Q: The target is a YbaB/EbfC family DNA-binding protein from Clostridia.

Target sequence: MFISMGKLGQQLEELQVDAIKIKVRVVKADSAVELVLNGLQQVQEISFGRGAAALWNKGELAAVIKEAFNEGVLESRRLLRDEVTRKTGITLPHVPGLF

Starting minibinder: SEEEEEEEEEEEIERAGRSIVEQAKEKVEEAKESGDKDKAKFILKLAILIIVLMMVPAGNSEELAELYDELVELLEELEDQ

Structure prediction before any mutation:
């Protein structure tokens, strides 16, 4: 929690509660890599399926994981922005490095 | 150059901040007109939080600080009604 109790603390807590309920599933390489993140970009699950060992042997597994994580972060941010817009009517413009 | 890139990013963030405040004011007035004072306060508190978060990448932006103060003043006025 970056903001203490006060005018903003309860608002942040309410947003965090809603954000935790958002789920993002990213599936890569025919389920060789799957990630589940929530709206706060907390990783809930990482799983490796058939084909993950082959990716490792080819030296490709790390790249697939990186791609899956970055995709999950972007989608998680998008869904959180949508939730803010639903609650406020405010369309959030793109902010480099943040959302 | 690095300095030019940082100035462009700060300007984009400040433009975003102005847009957020303009939209918040509009939505606050709509909520007030419909008699939903709680929604108006909710909108202002979320807008303030967003501006505070934007200060992180923008550094010491005087414009974001002014936008923050503007929103806080509006919230205080609404709470006094």
């Amino acid at each position: 929690m970056f903001i203490s109790m006060g005018k903003l603390g309860q608002q942040l807590e309410e947003l965090q509660v809603d954000a935790i309920k958002i789920k993002v599933r990213v599936v890569k390489a025919d389920s060789a890599v799957e990630l589940v993140l929530n709206g706060l970009q907390q990783v809930q699950e990482i799983s490796f399926g058939r084909g993950a060992a082959a990716l490792w042997n080819k030296g490709e597994l790390a790249a697939v994981i990186k791609e899956a994580f970055n995709e999950g972060v972007l989608e998680s941010r998008r869904l959180l922005r949508d939730e803010v817009t639903r609650k406020t009517g405010i369309t959030l413009p793109h902010v480099p490095g943040l959302f | 150059s690095e300095e030019e890139e940082e100035e462009e990013e700060e300007e984009e963030i400040e433009r975003a901040g102005r847009s957020i405040v303009e939209q918040a004011k509009e939505k606050v007035e709509e909520a007030k007109e419909s008699g939903d004072k709680d929604k108006a306060k909710f909108i202002l508190k979320l807008a303030i939080l967003i501006i505070v978060l934007m200060m992180v990448p923008a550094g010491n932006s005087e414009e974001l600080a002014e936008l923050y103060d503007e929103l806080v003043e509006l919230l205080e006025e609404l709470e006094d009604q």

A: Every structure and binding outcome here is a computed prediction, and nothing has been measured.

Q: What does Lys27Tyr, in the binder's first helix, do?

A: Predicted affinity is lower. Lys27 rests against Gly89 in a target loop, whereas the tyrosine design cannot be placed on the target with confidence. A rigid ring may fit less easily than a flexible chain against the exposed backbone of a glycine. The starting design remains the reference, the best so far.

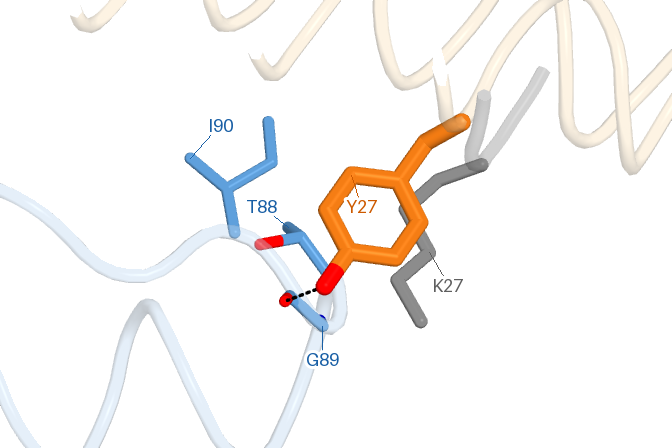
Lys27Tyr beside target Thr88, Gly89 and Ile90, with the old side chain gray, the new one orange and the target's residues blue. Here and below, any dashes link polar atoms that lie close in one sampled model; the text follows the consensus of the predictions, so the two can differ.

Q: And Pro57Glu, in the second helix?

A: This is a predicted loss, so proline stays. Pro57 lies against the target's Leu98, and with glutamate the binding position becomes uncertain. A charged group is probably a poor partner for leucine, and proline's constraint on the backbone may matter too.

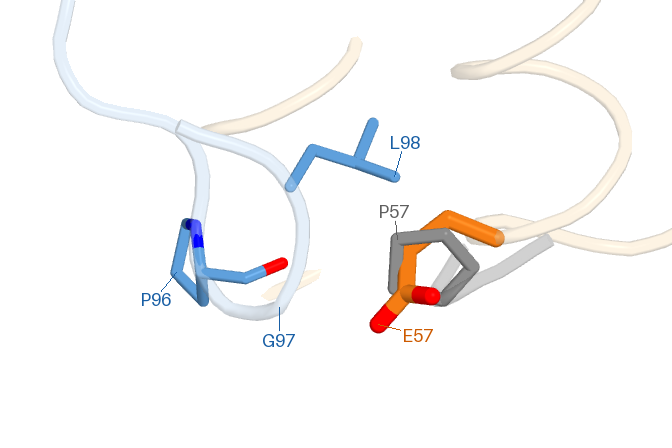
Pro57Glu with target Pro96, Gly97 and Leu98.

Q: How does Glu76Arg fare in the third helix?

A: Predicted affinity is about the same. Neither side chain makes a lasting contact with the target in these models, which may be why reversing the charge matters so little. The reference keeps glutamate.

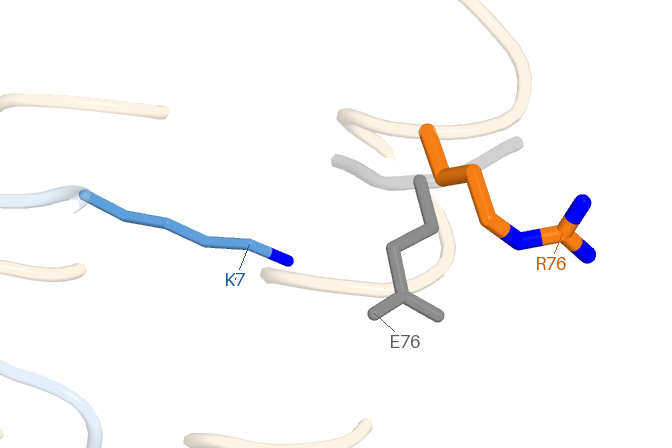
Glu76Arg with target Lys7.

Q: What about Leu46Ile, in the second helix?

A: It brings a predicted gain, and this design becomes the reference. Leu46 meets the target's Thr88, while isoleucine holds that contact and also reaches Gln11 and Leu15. Elsewhere, the binder's Tyr68 gains a hydrogen bond to the backbone of target Ile3. Isoleucine is just as hydrophobic but branches nearer the backbone, a shape that seems to fit better between these helical parts of the target.

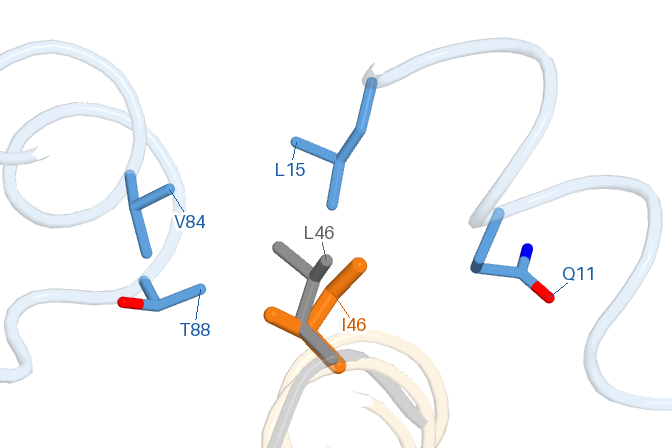
Leu46Ile with target Gln11, Leu15, Val84 and Thr88.

Q: What follows from Gln23His, in the first helix?

A: Predicted affinity is far lower, and glutamine is retained. Gln23 lies along the target's Ile90 and Thr91 and hydrogen-bonds to the backbone of Thr91. The histidine design has no reliable placement. Histidine can form hydrogen bonds too, but its ring probably cannot match the reach and angle of glutamine's amide.

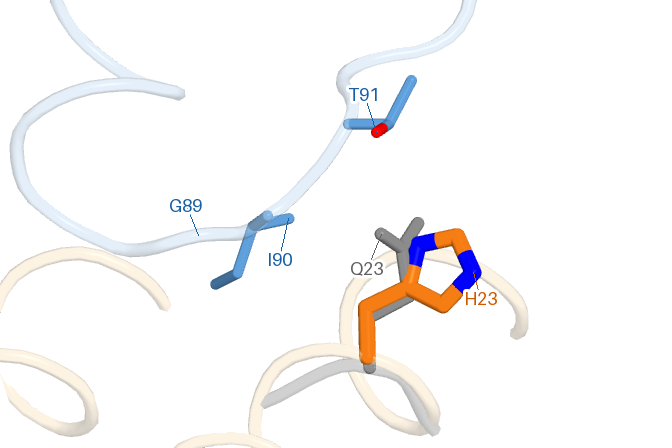
Gln23His, laid onto the earlier design's pose, with target Gly89, Ile90 and Thr91.

Q: And Lys27His, one turn along that helix?

A: The result is a predicted loss, leaving the reference as it is. Lysine's contact with target Gly89 gives way to an uncertain binding arrangement, as it does with tyrosine. Even a smaller ring appears to suit this spot less than a flexible chain.

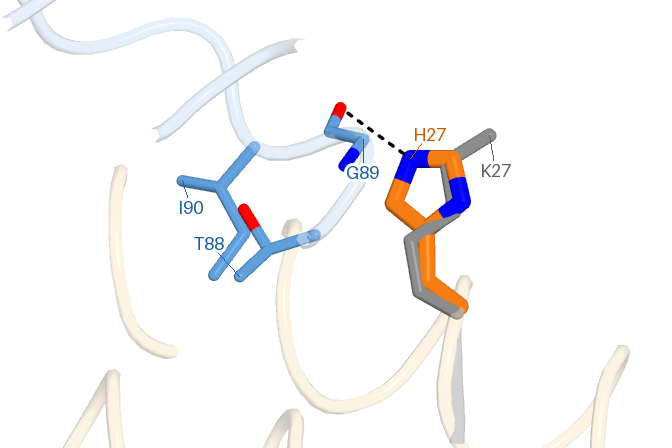
Lys27His with target Thr88, Gly89 and Ile90.

Q: What happens with Ala24Leu in the first helix and Ile50Val in the second?

A: Together they give a large predicted loss, and neither is kept. In the reference, Ala24 just grazes the target's Ile90, and Ile50 nestles against its Leu92 and Phe99. The new design has no dependable pose. Leucine could crowd the loop, or valine could leave a hydrophobic gap, but this design cannot separate those possibilities.

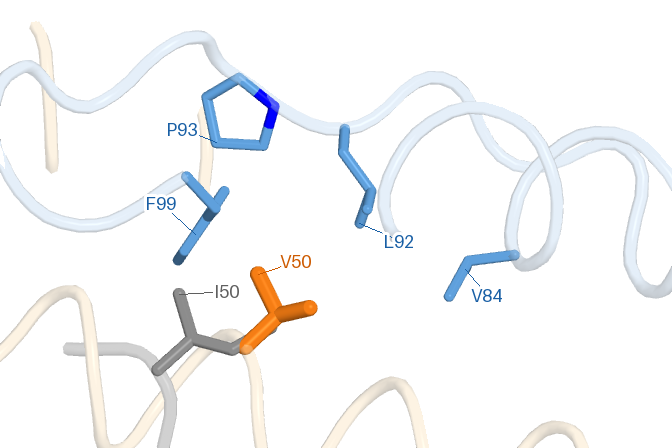
Ile50Val with target Val84, Leu92, Pro93 and Phe99.

Q: How about Asp69Met, in the third helix?

A: Predicted affinity is lower, so aspartate stays. Asp69 brushes the target's Met1, while methionine finds no consistent partner. Such a faint contact hardly explains the loss, though exposing a hydrophobic side chain in place of a charged one could contribute.

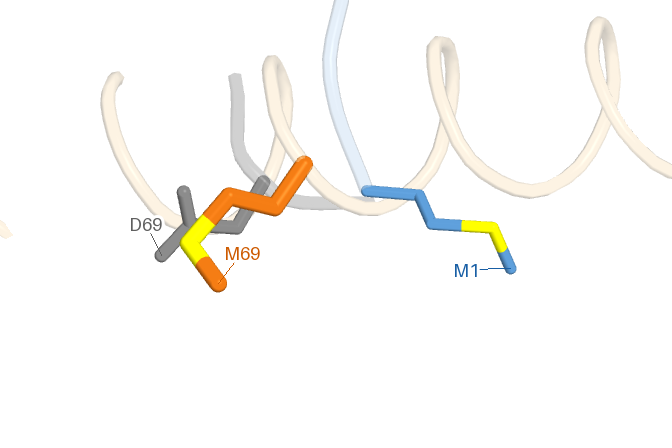
Asp69Met with target Met1.

Q: What does Ala24Leu do on its own?

A: Predicted affinity is again far lower, and the substitution is dropped. Alanine's light touch on target Ile90 is replaced by a complex that cannot be modelled confidently, suggesting there is little room here. Leucine alone is enough for a large loss, so the earlier pair tells us little about Ile50Val.

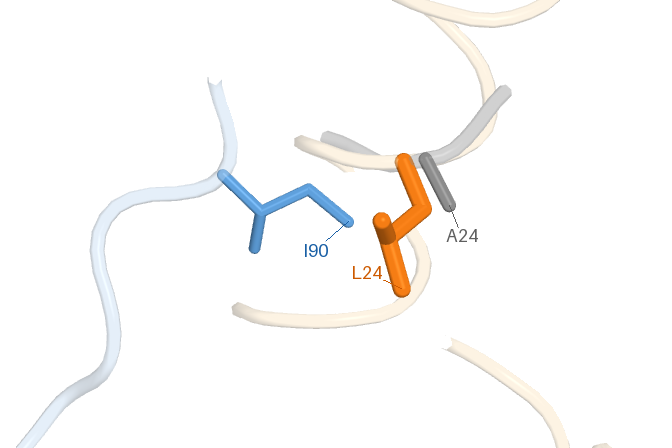
Ala24Leu, laid onto the earlier design's pose, with target Ile90.

Q: And Leu53Phe, in the second helix?

A: Predicted affinity is higher, making this the new reference. Leu53 only skims the target's Leu98, whereas phenylalanine lightly touches Leu12 as well. The binder's Leu49 also gains a contact with target Leu8. The broader ring plausibly covers more of this leucine-rich surface, although its own contacts are faint in this model.

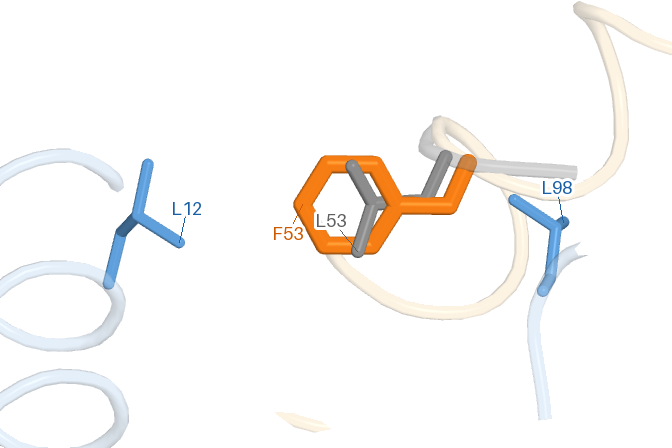
Leu53Phe with target Leu12 and Leu98.

Q: What comes of Leu49Ile with Val52Met, both in the second helix?

A: The pair yields a predicted gain, and both substitutions pass into the reference. Ile49 sits against the same target residues as leucine does, Leu8, Gln11 and Leu12. Val52 has no regular partner, while the longer methionine just reaches target Leu8. Either a better fit at 49 or extra hydrophobic cover from 52 could be responsible, so neither gets the credit alone.

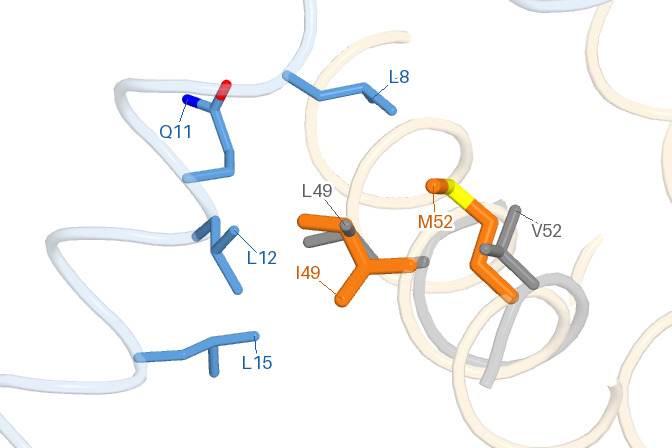
Leu49Ile and Val52Met with target Leu8, Gln11, Leu12 and Leu15.

Q: What about Gln23Phe in the first helix with Glu76Gln in the third?

A: A large predicted loss results, and the reference is unchanged. Gln23 supplies the hydrogen bond to the backbone of target Thr91, and Glu76 by now lightly touches the target's Met1 and Lys7. With both replaced, the pose is unreliable. Phenylalanine's side chain cannot make that bond, and the histidine result makes position 23 the likelier cause, but Glu76Gln is not tested separately.

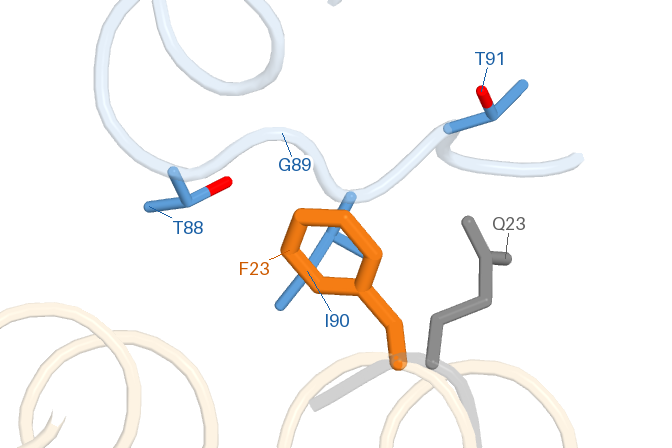
Gln23Phe, laid onto the earlier design's pose, with target Thr88, Gly89, Ile90 and Thr91.

Q: How does Phe42Thr, in the second helix, turn out?

A: Predicted affinity is higher, and threonine joins the reference. Phe42 leans on the target's Gln11 and Lys87, while threonine merely brushes Gln11. The binder's Ile46 picks up Lys87, and its Ile49 loses contact with target Leu8. These changes do not clearly explain the gain. Perhaps a small polar side chain suits these polar neighbours and lets the helix settle.

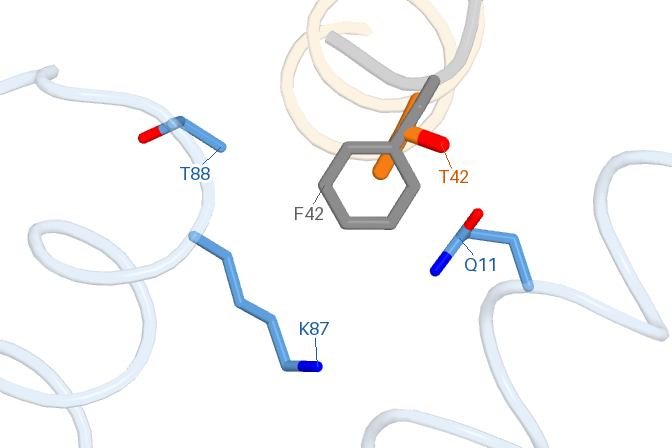
Phe42Thr with target Gln11, Lys87 and Thr88.

Q: And Ala47Phe, in the same helix?

A: It gives a large predicted loss, so alanine stays. Ala47 scarcely reaches the target's Ile90, while phenylalanine presses against Val84, Thr88, Ile90 and Leu92, and the pose shifts. The binder's Lys27 gains target Ile90, but its Gln23 no longer packs against Thr91, and its Lys45 loses Leu8 and Gln11. The ring seems to act as a wedge, making local contacts at the expense of the wider fit.

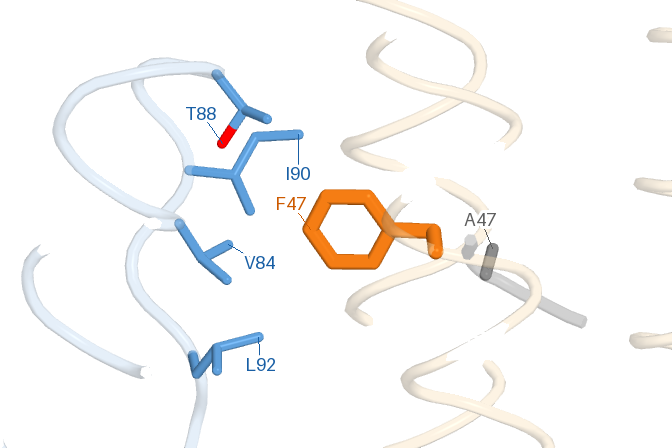
Ala47Phe with target Val84, Thr88, Ile90 and Leu92.

Q: What does Val72Ile do in the third helix?

A: There is essentially no predicted change, and the reference keeps valine. Val72 rests on the target's Ile3, whereas isoleucine holds no consistent contact. That contact, close to the start of the target chain, may contribute little.

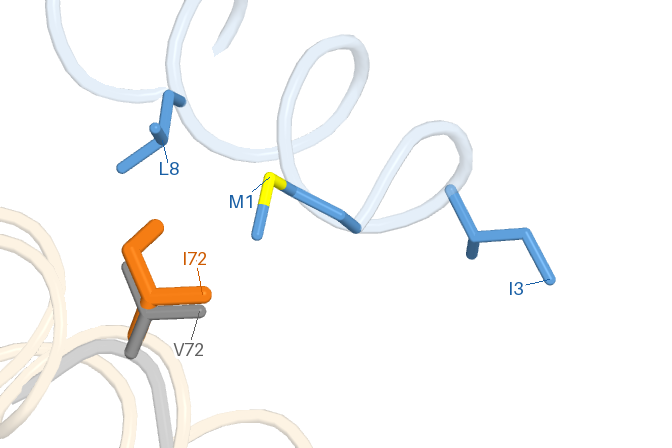
Val72Ile with target Met1, Ile3 and Leu8.

Q: What about Ala24Ile, back in the first helix?

A: Predicted affinity is lower, and it is not adopted. Isoleucine turns alanine's glancing contact with target Ile90 into a full one, and the binder's Ile49 gains target Leu15. The added contacts do not account for a loss. Taken with the leucine result, it suggests that bulk here hinders close seating against the loop.

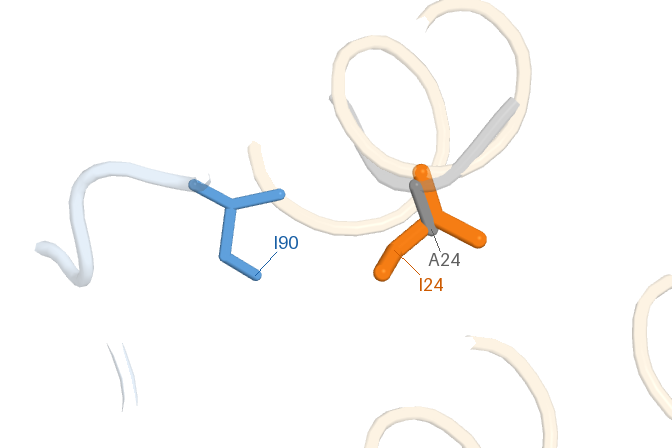
Ala24Ile with target Ile90.

Q: And Glu63Leu, in the third helix?

A: Predicted affinity holds about level, so the reference stands. Neither side chain engages the target steadily, leaving leucine no hydrophobic partner there. The binder's Glu76 gains a hydrogen bond to the backbone of target Phe2, without an evident benefit.

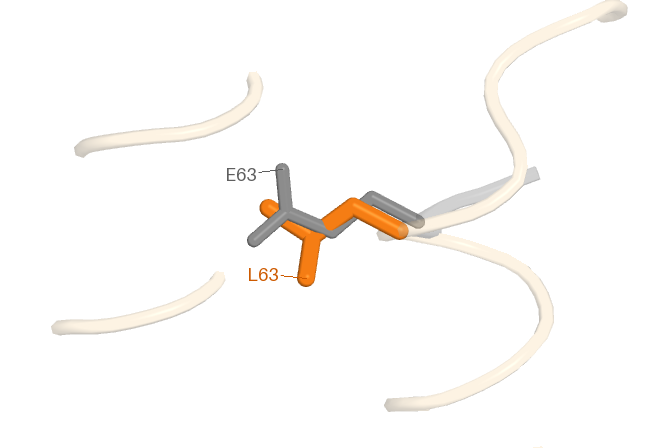
Glu63Leu, with no target residue close enough to be drawn.

Q: How do Glu12Ala in the first helix and Phe53Arg in the second fare together?

A: They produce a predicted loss, and neither carries forward. Glu12 lies against the target's Pro96, a contact alanine does not maintain. Phe53 now sits firmly on target Leu12, while arginine only grazes Leu40.

Nearby binder contacts rearrange too: Lys45 trades target Leu8 for Leu15, Ile46 trades Gln11 and Leu15 for Val84, and Ile48 gains Leu12. A charge probably suits the leucine surface poorly, but the loss could come from either substitution.

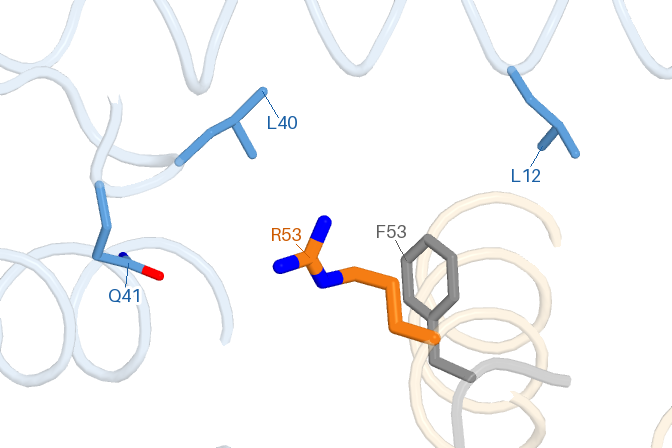
Phe53Arg with target Leu12, Leu40 and Gln41.

Q: What happens with Lys27Gln, in the first helix?

A: Predicted affinity is about unchanged, and lysine stays in the reference. Glutamine keeps the same contact with target Gly89. Set beside tyrosine and histidine, this suggests that a flexible, unbranched stem matters more here than positive charge.

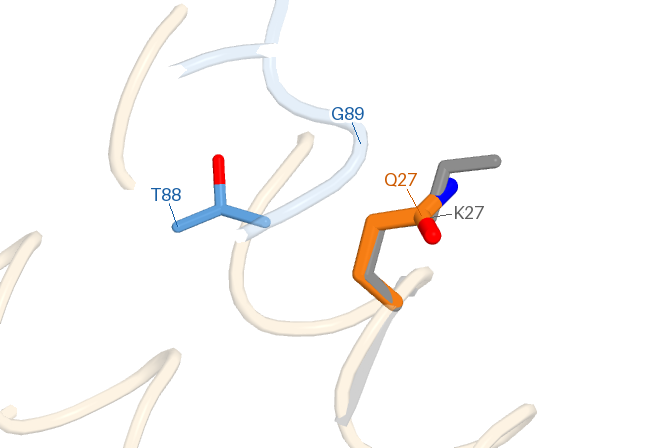
Lys27Gln with target Thr88 and Gly89.

Q: Which design comes out best overall?

A: The one carrying Phe42Thr, Leu46Ile, Leu49Ile, Val52Met and Leu53Phe, all in the second helix. Its predicted affinity is far higher than the starting design's, and its interface is modelled with confidence.

Final sequence: SEEEEEEEEEEEIERAGRSIVEQAKEKVEEAKESGDKDKAKTILKIAIIIIMFMMVPAGNSEELAELYDELVELLEELEDQ

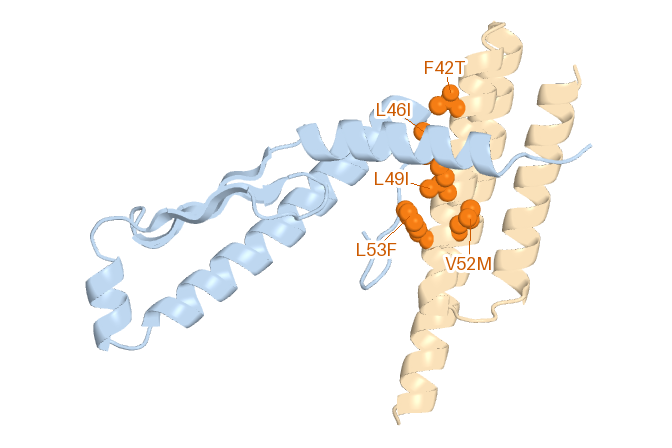
The whole final complex, with the target pale blue, the binder pale orange and the side chains that differ from the start as orange spheres.

Q: So what does this target want from a binder?

A: The predictions favor a well-fitted hydrophobic face on the binder's second helix. Ile46 bridges the target's Gln11, Leu15, Lys87 and Thr88, with the binder's Ile43 also on Thr88. The binder's Lys45, Ile48, Ile49 and Phe53 together cover target Leu8, Gln11 and Leu12, while its Ile50, Met54 and Pro57 meet target Leu92, Leu98 and Phe99. Small, polar threonine is preferred to phenylalanine at binder position 42, and Met52 is supported only together with Ile49.

On the first helix, they favor Gln23 for its hydrogen bond to the backbone of target Thr91, and lysine or glutamine at 27 beside target Gly89. The binder's Glu12, Ala16 and Ile20 follow the same loop at Pro96, Pro93 and Leu92. On the third helix, Val72, Leu75 and Glu76 meet target Ile3, and Glu79 forms a salt bridge with target Lys7, although no substitution tests that bridge.

They disfavor bulk in place of the binder's Ala24 and Ala47, rings at 23 and 27, glutamate at 57, methionine at 69 and, less certainly, arginine at 53. Added contacts appear to help only when they leave the binder seated against both the target's helices and its loop.